Q: How can a binder grip a surface where greasy methionine and isoleucine side chains lie among asparagines and a charged lysine? That is the problem at this site on a fimbrial protein from Serratia.

Target: MTPTSTTSCTINGGRQMNVDFGPITQDNFTTTVNSAMIKQSQHIDYHCEGSNASQDIAVRLVGNASGFSSEAIKTSNENIGIAMVYKGKIVKPNEMFNSKIVNGIGSDTLIFVPIKRAFL

Starting nanobody: QVQLQESGGGLVQAGGSLRLSCAASGTTSSINVMGWYRQAPGKERELVAGIRSDGSTLYADSVKSRFTISRDNAKNTVYLQMNSLKPEDTAVYYCAADRSVYSPLDYWGQGTQVTVSS

Computed backbone of the complex, before any changes:
Amino acid sequence: MTPTSTTSCTINGGRQMNVDFGPITQDNFTTTVNSAMIKQSQHIDYHCEGSNASQDIAVRLVGNASGFSSEAIKTSNENIGIAMVYKGKIVKPNEMFNSKIVNGIGSDTLIFVPIKRAFL
Amino acid sequence: QVQLQESGGGLVQAGGSLRLSCAASGTTSSINVMGWYRQAPGKERELVAGIRSDGSTLYADSVKSRFTISRDNAKNTVYLQMNSLKPEDTAVYYCAADRSVYSPLDYWGQGTQVTVSS
């Protein structure tokens, strides 16, 4: 095997992550991330094939931006988007963040923030 | 390094009122949002009300118009005035504080029991 800079990794064992904000209606969502009072923290685990060494990895947030904010992933409700925050910074749809694994194992905490379309 | 202490819980008849208090101590200058959550036995914890440092508030739909959250910023204390209490409001009420939407860390109180009898 010649190119080893790309590590084969699985996030959360390949399981889909579900973020539940509880019994909160969109009336309580804000239009910007920095004003939000509702968020959910989620723990993720990486399992990667590789050496026992410390390794940098890039993790991409895959998804379509909402029609009203470049900072948020679109949802089935066109008036609601979900922003993701990593280590104090918004990770926009299709942007990456850098993390680290040791012995093929790593983890991160992600923050998900629902935002709503501003009135029209 | 924030500590939260709740008070004001207890037993009350349906239709009655209670006022909960939550005092924050420690490195309180970093607190942005304070609020109340509740958890009934066998159920997940749910947001009841929150207040941001600029005075903005939110309420769960089930308590809107009956509960009022307020904040004394000088004392880093929030209050939850609970009026027209119903048996379904019975739960352990937890105070919570949050420094930033960009941070995963939250601070939680020990909880105070509210019991509403019919």
């Amino acid at each position: 095997m010649t190119p080893t800079s790309t590590t084969s990794c699985t996030i959360n064992g390949g399981r889909q992550m579900n973020v539940d904000f509880g019994p909160i209606t969109q009336d309580n969502f804000t239009t910007t991330v920095n004003s939000a009072m509702i968020k959910q923290s989620q723990h993720i685990d990486y399992h990667c094939e590789g050496s026992n060494a410390s390794q940098d990895i890039a993790v991409r947030l895959v998804g379509n931006a909402s029609g009203f904010s470049s900072e948020a992933i679109k949802t089935s409700n066109e008036n609601i988007g979900i922003a993701m925050v990593y280590k104090g910074k918004i990770v926009k749809p299709n942007e990456m963040f850098n993390s680290k694994i040791v012995n093929g194992i790593g983890s991160d905490t992600l923050i998900f923030v629902p935002i709503k379309r501003a009135f029209l | 390094q924030v500590q939260l202490q709740e008070s004001g819980g207890g037993l009350v008849q349906a239709g009655g009122s209670l006022r909960l208090s939550c005092a924050a101590s420690g490195t309180t200058s970093s607190i942005n949002v304070m609020g109340w959550y509740r958890q009934a036995p066998g159920k997940e914890r749910e947001l009841v009300a929150g207040i941001r440092s600029d005075g903005s508030t939110l309420y769960a739909d089930s308590v809107k118009s009956r509960f009022t959250i307020s904040r004394d910023n000088a004392k880093n204390t929030v209050y939850l005035q609970m009026n027209s209490l119903k048996p379904e409001d019975t739960a352990v009420y937890y105070c919570a504080a949050d420094r930033s939407v960009y941070s995963p860390l939250d601070y939680w109180g020990q909880g105070t029991q509210v019991t509403v009898s019919s």

A: It has to cover the nonpolar patches while giving polar groups partners to replace their water. Every structure and change in binding here is computed, not measured. Residues are numbered sequentially along each chain, without an antibody scheme.

Q: With aspartate in place of Gly50 and phenylalanine in place of Tyr59, both in CDR2, would the nanobody bind less well?

A: Yes, far less well, by prediction, and no reliable pose emerges. Gly50 grazes target Met37, and Tyr59 makes a backbone hydrogen bond to target Asn28. A charge beside methionine may be costly, but the edits cannot be separated.

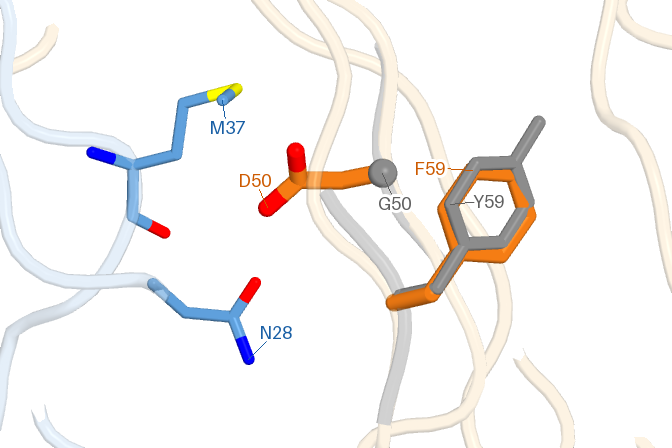
Aspartate at 50 and phenylalanine at 59, laid onto the earlier pose near target Asn28 and Met37, with old side chains gray, new ones orange and target residues blue. Dashes in these pictures mark polar contacts in a single prediction; the text goes by what most predictions agree on, which may be fewer bonds.

Q: Would tyrosine in place of Ser56, with isoleucine in place of Ser100, count as affinity maturation?

A: No, predicted affinity erodes sharply, leaving the pose uncertain. Ser56 in CDR2 only brushes target Met37, while Ser100 in CDR3 has a backbone hydrogen bond to target Lys39. Either larger side chain might be responsible.

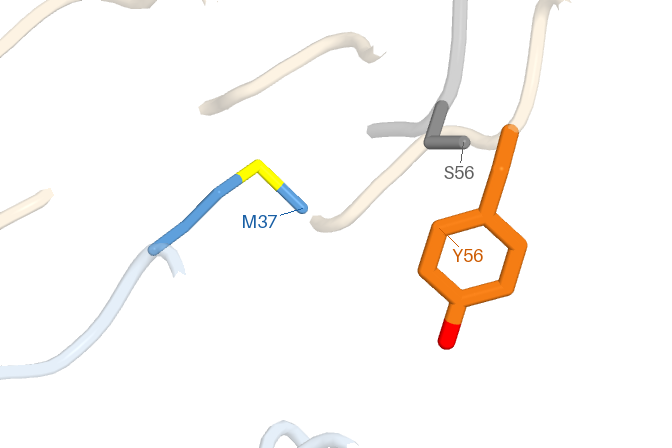
Tyrosine in place of Ser56, near target Met37.

Q: Does binding get worse or better with glutamate alone in place of Ser100?

A: Much worse, the prediction says, with no dependable pose. An acid might seem to suit target Lys39, but the existing hydrogen bond involves backbone. Perhaps the small serine lets the loop adopt the shape that bond needs.

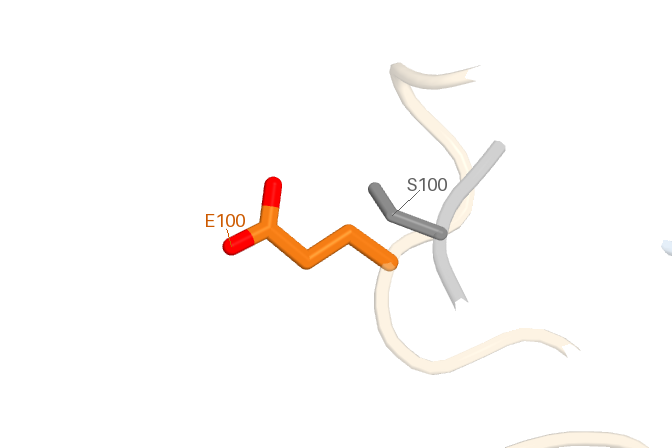
Glutamate in place of Ser100, with no target residue close enough to draw.

Q: Can I order leucine in place of Arg52 without worrying about losing binding?

A: No, binding is expected to drop steeply, and no trustworthy pose remains. This CDR2 arginine lies against target Ser35 and Met37. Leucine could suit methionine, but presumably lacks the reach and polar tip for the rest.

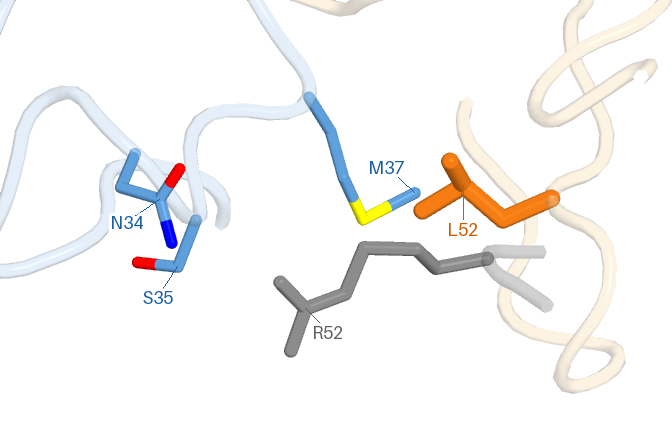
Leucine in place of Arg52, near target Asn34, Ser35 and Met37.

Q: What happens to affinity with tyrosine in place of Ser100 and phenylalanine in place of Tyr102?

A: Predicted affinity falls a long way, and the pose is unresolved. Tyr102 in CDR3 rests on target Val33, Asn34, Val85, Gly88 and Ile90. Losing its hydroxyl may matter, though enlarging Ser100 could be enough by itself.

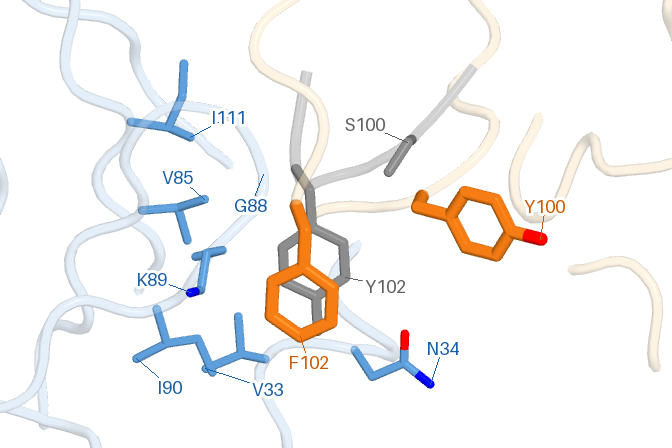
Tyrosine at 100 and phenylalanine at 102, with target residues including Val33, Asn34, Val85 and Ile90.

Q: Estimate whether leucine in place of Gly50 improves, impairs or maintains binding.

A: It likely improves binding, and this becomes the working design. Leucine settles against target Met37, which glycine hardly reaches, probably filling a nonpolar gap that would suit aspartate poorly. The gain comes although binder Asp61 stops packing against target Thr25, and binder Val101 against target Val113.

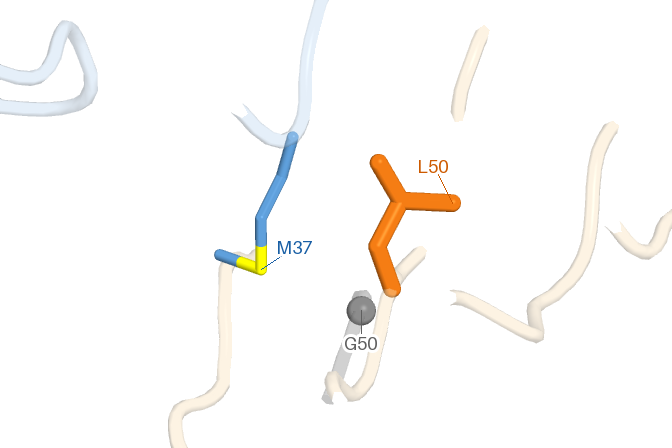
Leucine in place of Gly50, beside target Met37.

Q: Would tryptophan in place of Tyr102 bind less well than the working design?

A: No, about as well in the prediction, so tyrosine stays. Tryptophan covers the same patch and adds a hydrogen bond to target Asn34, but the binder's Val33 loses touch with target Met37. These effects may cancel.

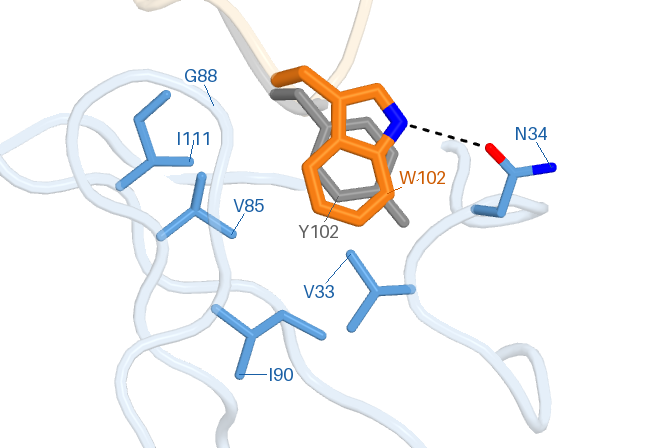
Tryptophan in place of Tyr102, among target Val33, Asn34, Val85, Gly88 and Ile90.

Q: Would arginine in place of Leu105, in CDR3, mature affinity?

A: No, computed affinity stays flat, and leucine remains. Leucine skims target Lys39. Arginine hydrogen-bonds to the backbone of target Met37 but brings positive charge close to that lysine, plausibly offsetting the gain.

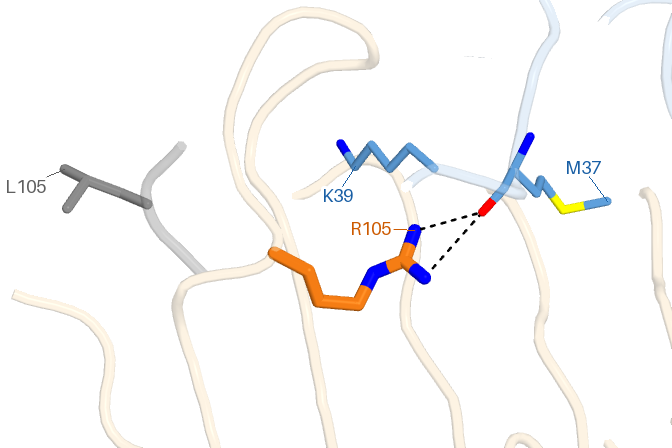
Arginine in place of Leu105, near target Met37 and Lys39, with the old binder laid onto the new pose.

Q: Is binding worse or better with isoleucine in place of Asp106?

A: Better, most likely, and the edit joins the working design. This CDR3 position trades a salt bridge with target Lys39 for nonpolar contact with it. Binder Val101 also regains target Val113 while leaving target Ala36. Lysine has a hydrocarbon stem, and with binder Asp98 available to pair with its charge, another acid may be dispensable.

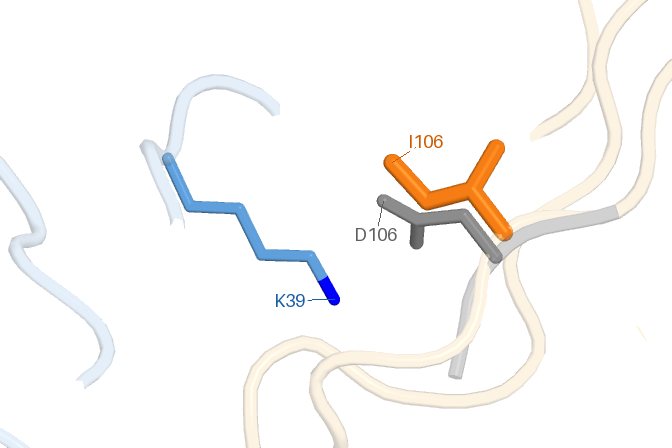
Isoleucine in place of Asp106, beside target Lys39.

Q: Can I safely order leucine in place of Arg52 together with arginine in place of Ser100?

A: No, predicted binding drops heavily, without a credible pose. Arg52 now hydrogen-bonds to the backbone of target Ser35, which leucine's side chain cannot do. Ser100, with its backbone bond to target Lys39, is enlarged too, so either edit could contribute.

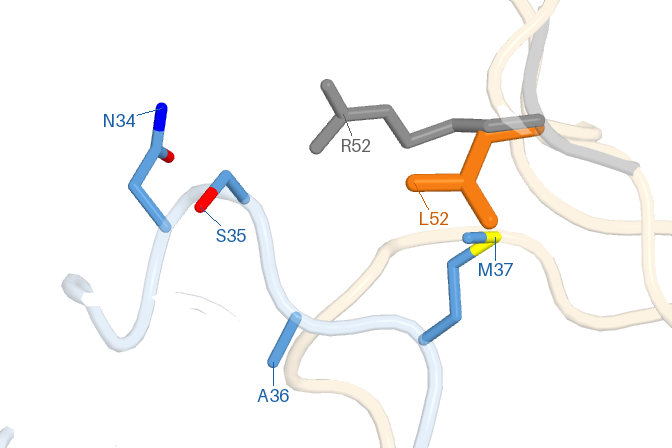
Leucine in place of Arg52, laid onto the earlier pose near target Ser35 and Met37.

Q: What happens to affinity with isoleucine in place of Leu58 and aspartate in place of Ser103?

A: Modelled affinity rises, and both enter the working design. In CDR2, Ile58 keeps leucine's contacts with target Asn28 and Ile38 and adds Met37. In CDR3, Asp103 keeps the backbone hydrogen bond to target Lys39. Closer packing or negative charge near the lysine might help, but neither edit is isolated.

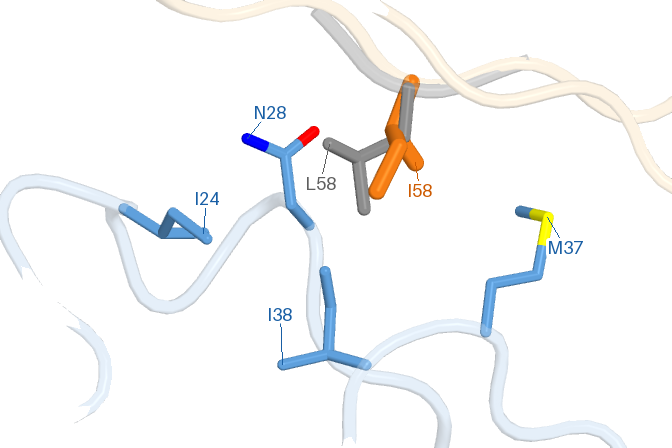
Isoleucine in place of Leu58, with target Ile24, Asn28, Met37 and Ile38.

Q: What is your estimate for lysine in place of Arg52 with alanine in place of Pro104?

A: The pair likely impairs binding severely. Lysine retains the hydrogen bond to target Ser35 and the contact with Met37, but no longer nestles against the serine. In CDR3, alanine keeps proline's contact with target Ile111 and loses Thr109. Thinner packing or a looser loop could be the cause.

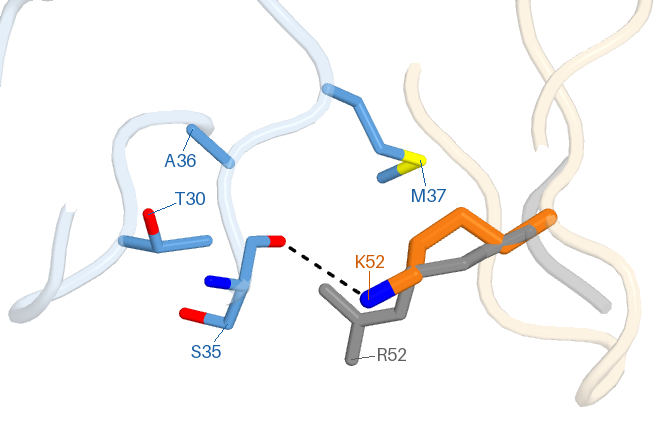
Lysine in place of Arg52, near target Thr30, Ser35, Ala36 and Met37.

Q: Would glutamine in place of Thr57 bind less well?

A: No, it is predicted to bind about as well, and threonine stays. Either residue at this CDR2 position only grazes target Met37, so there seems little to gain or lose.

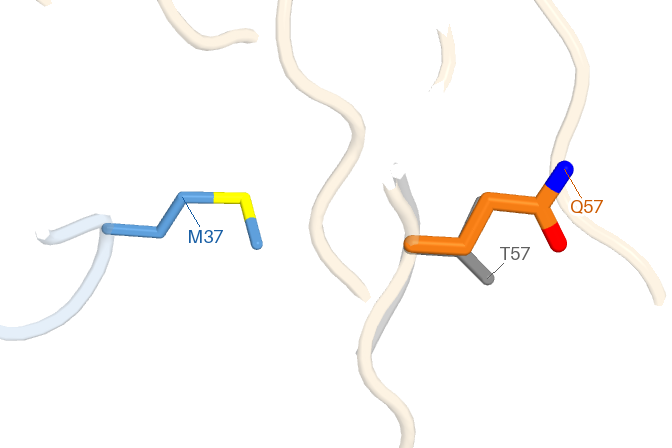
Glutamine in place of Thr57, near target Met37.

Q: Would lysine in place of Asp103 be an affinity-maturing edit?

A: No, it erodes predicted affinity. The backbone hydrogen bond to target Lys39 survives, but positive charge near that lysine is probably less welcome than serine or aspartate. Binder Glu44 also ends up near the like-charged target Asp20.

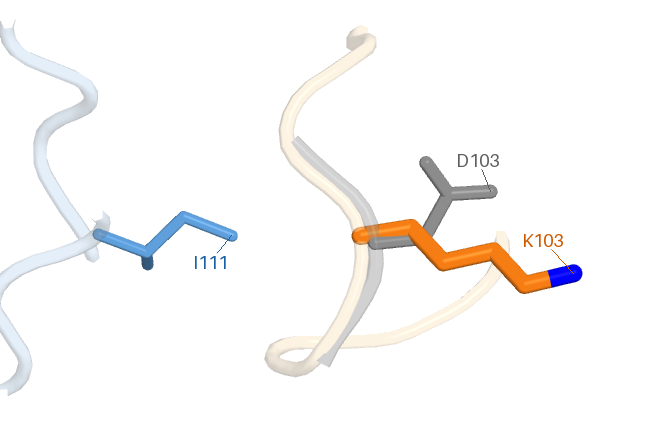
Lysine in place of Asp103, near target Ile111.

Q: Does histidine in place of Ile58 make binding worse or better?

A: Much worse, most likely. Histidine keeps target Asn28 and Ile38 but swaps Met37 for Ile24, while the binder's framework Leu47 loses its own contact with Ile24. A flat, polar ring seems to fit here less well than leucine or isoleucine.

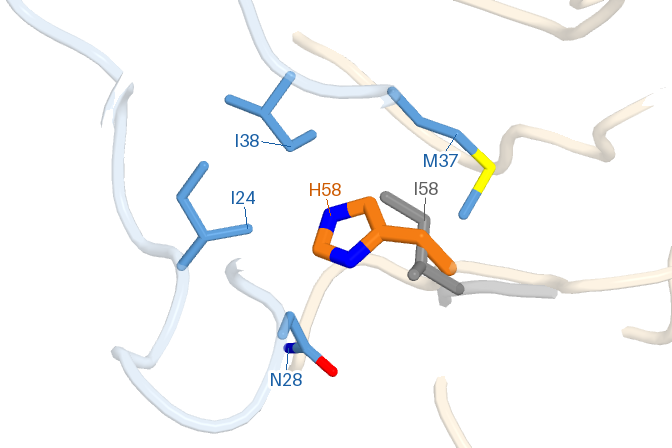
Histidine in place of Ile58, among target Ile24, Asn28, Met37 and Ile38.

Q: Can I order glutamate in place of Asp98 without risking binding?

A: No, binding is expected to drop sharply. Both acids form a salt bridge from CDR3 to target Lys39, so the contacts do not explain the loss. The extra length may strain the geometry.

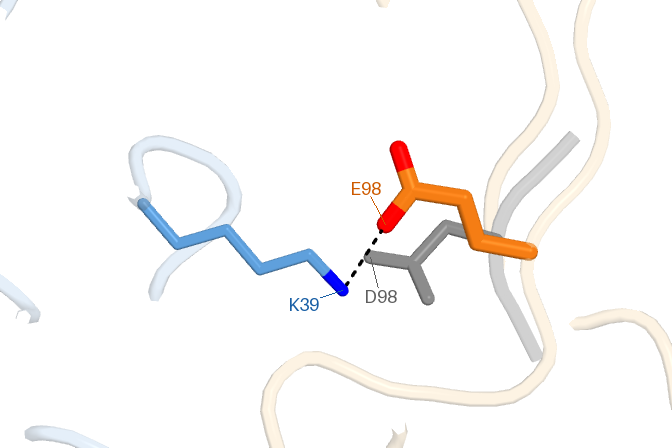
Glutamate in place of Asp98, beside target Lys39.

Q: What happens to affinity with proline in place of Ile106?

A: It falls steeply in the prediction. Isoleucine by now only brushes target Lys39, and proline makes no lasting target contact. So small a contact hardly accounts for the drop; proline may instead distort the CDR3 backbone.

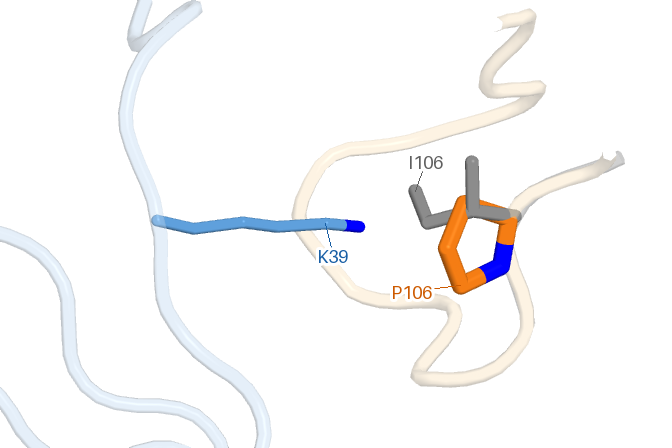
Proline in place of Ile106, near target Lys39.

Q: Estimate whether asparagine in place of Asp98 improves, impairs or maintains binding.

A: It likely impairs binding greatly. The salt bridge to target Lys39 becomes a neutral hydrogen bond. Taken with the glutamate step, this suggests that both charge and length matter here.

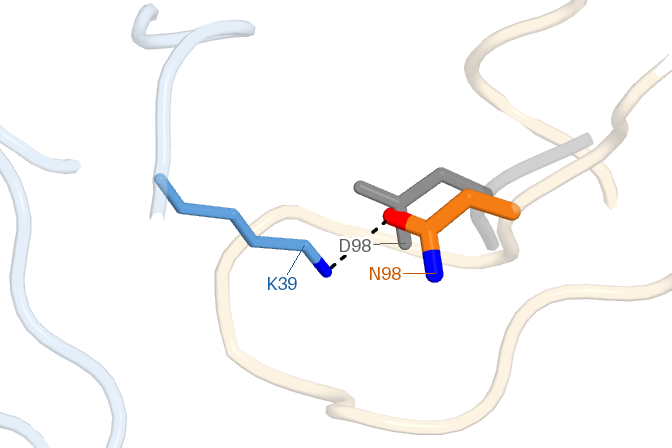
Asparagine in place of Asp98, beside target Lys39.

Q: Which design comes out best overall?

A: The one carrying Leu50, Ile58, Asp103 and Ile106. It is predicted to bind far better than the starting nanobody, with a confidently modelled interface.

Final sequence: QVQLQESGGGLVQAGGSLRLSCAASGTTSSINVMGWYRQAPGKERELVALIRSDGSTIYADSVKSRFTISRDNAKNTVYLQMNSLKPEDTAVYYCAADRSVYDPLIYWGQGTQVTVSS

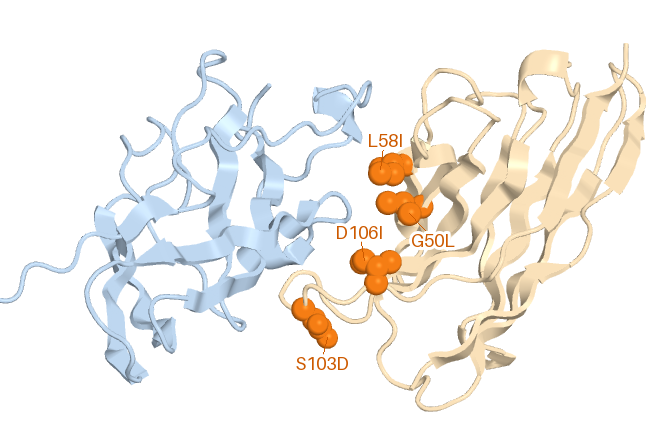
The final complex, with the target pale blue, the binder pale orange and side chains that differ from the start as orange spheres.

Q: What does this target want from a binder?

A: The predictions favor nonpolar cover around target Met37, from binder Val33, Leu50 and Ile58, with Arg52 reaching the backbone of target Ser35. At target Lys39 they favor a short acid at binder position 98, backbone hydrogen bonds from Ser100 and Asp103, and isoleucine over aspartate at 106. Binder Val101 and a large aromatic at 102 cover target Val33 and Asn34, while Pro104 meets target Thr109 and Ile111. Binder Leu47 and Tyr59 hold target Ile24 and Asn28.

They argue against replacing the binder's Arg52 or Asp98, enlarging Ser100, or placing histidine at 58, lysine at 103 or proline at 106.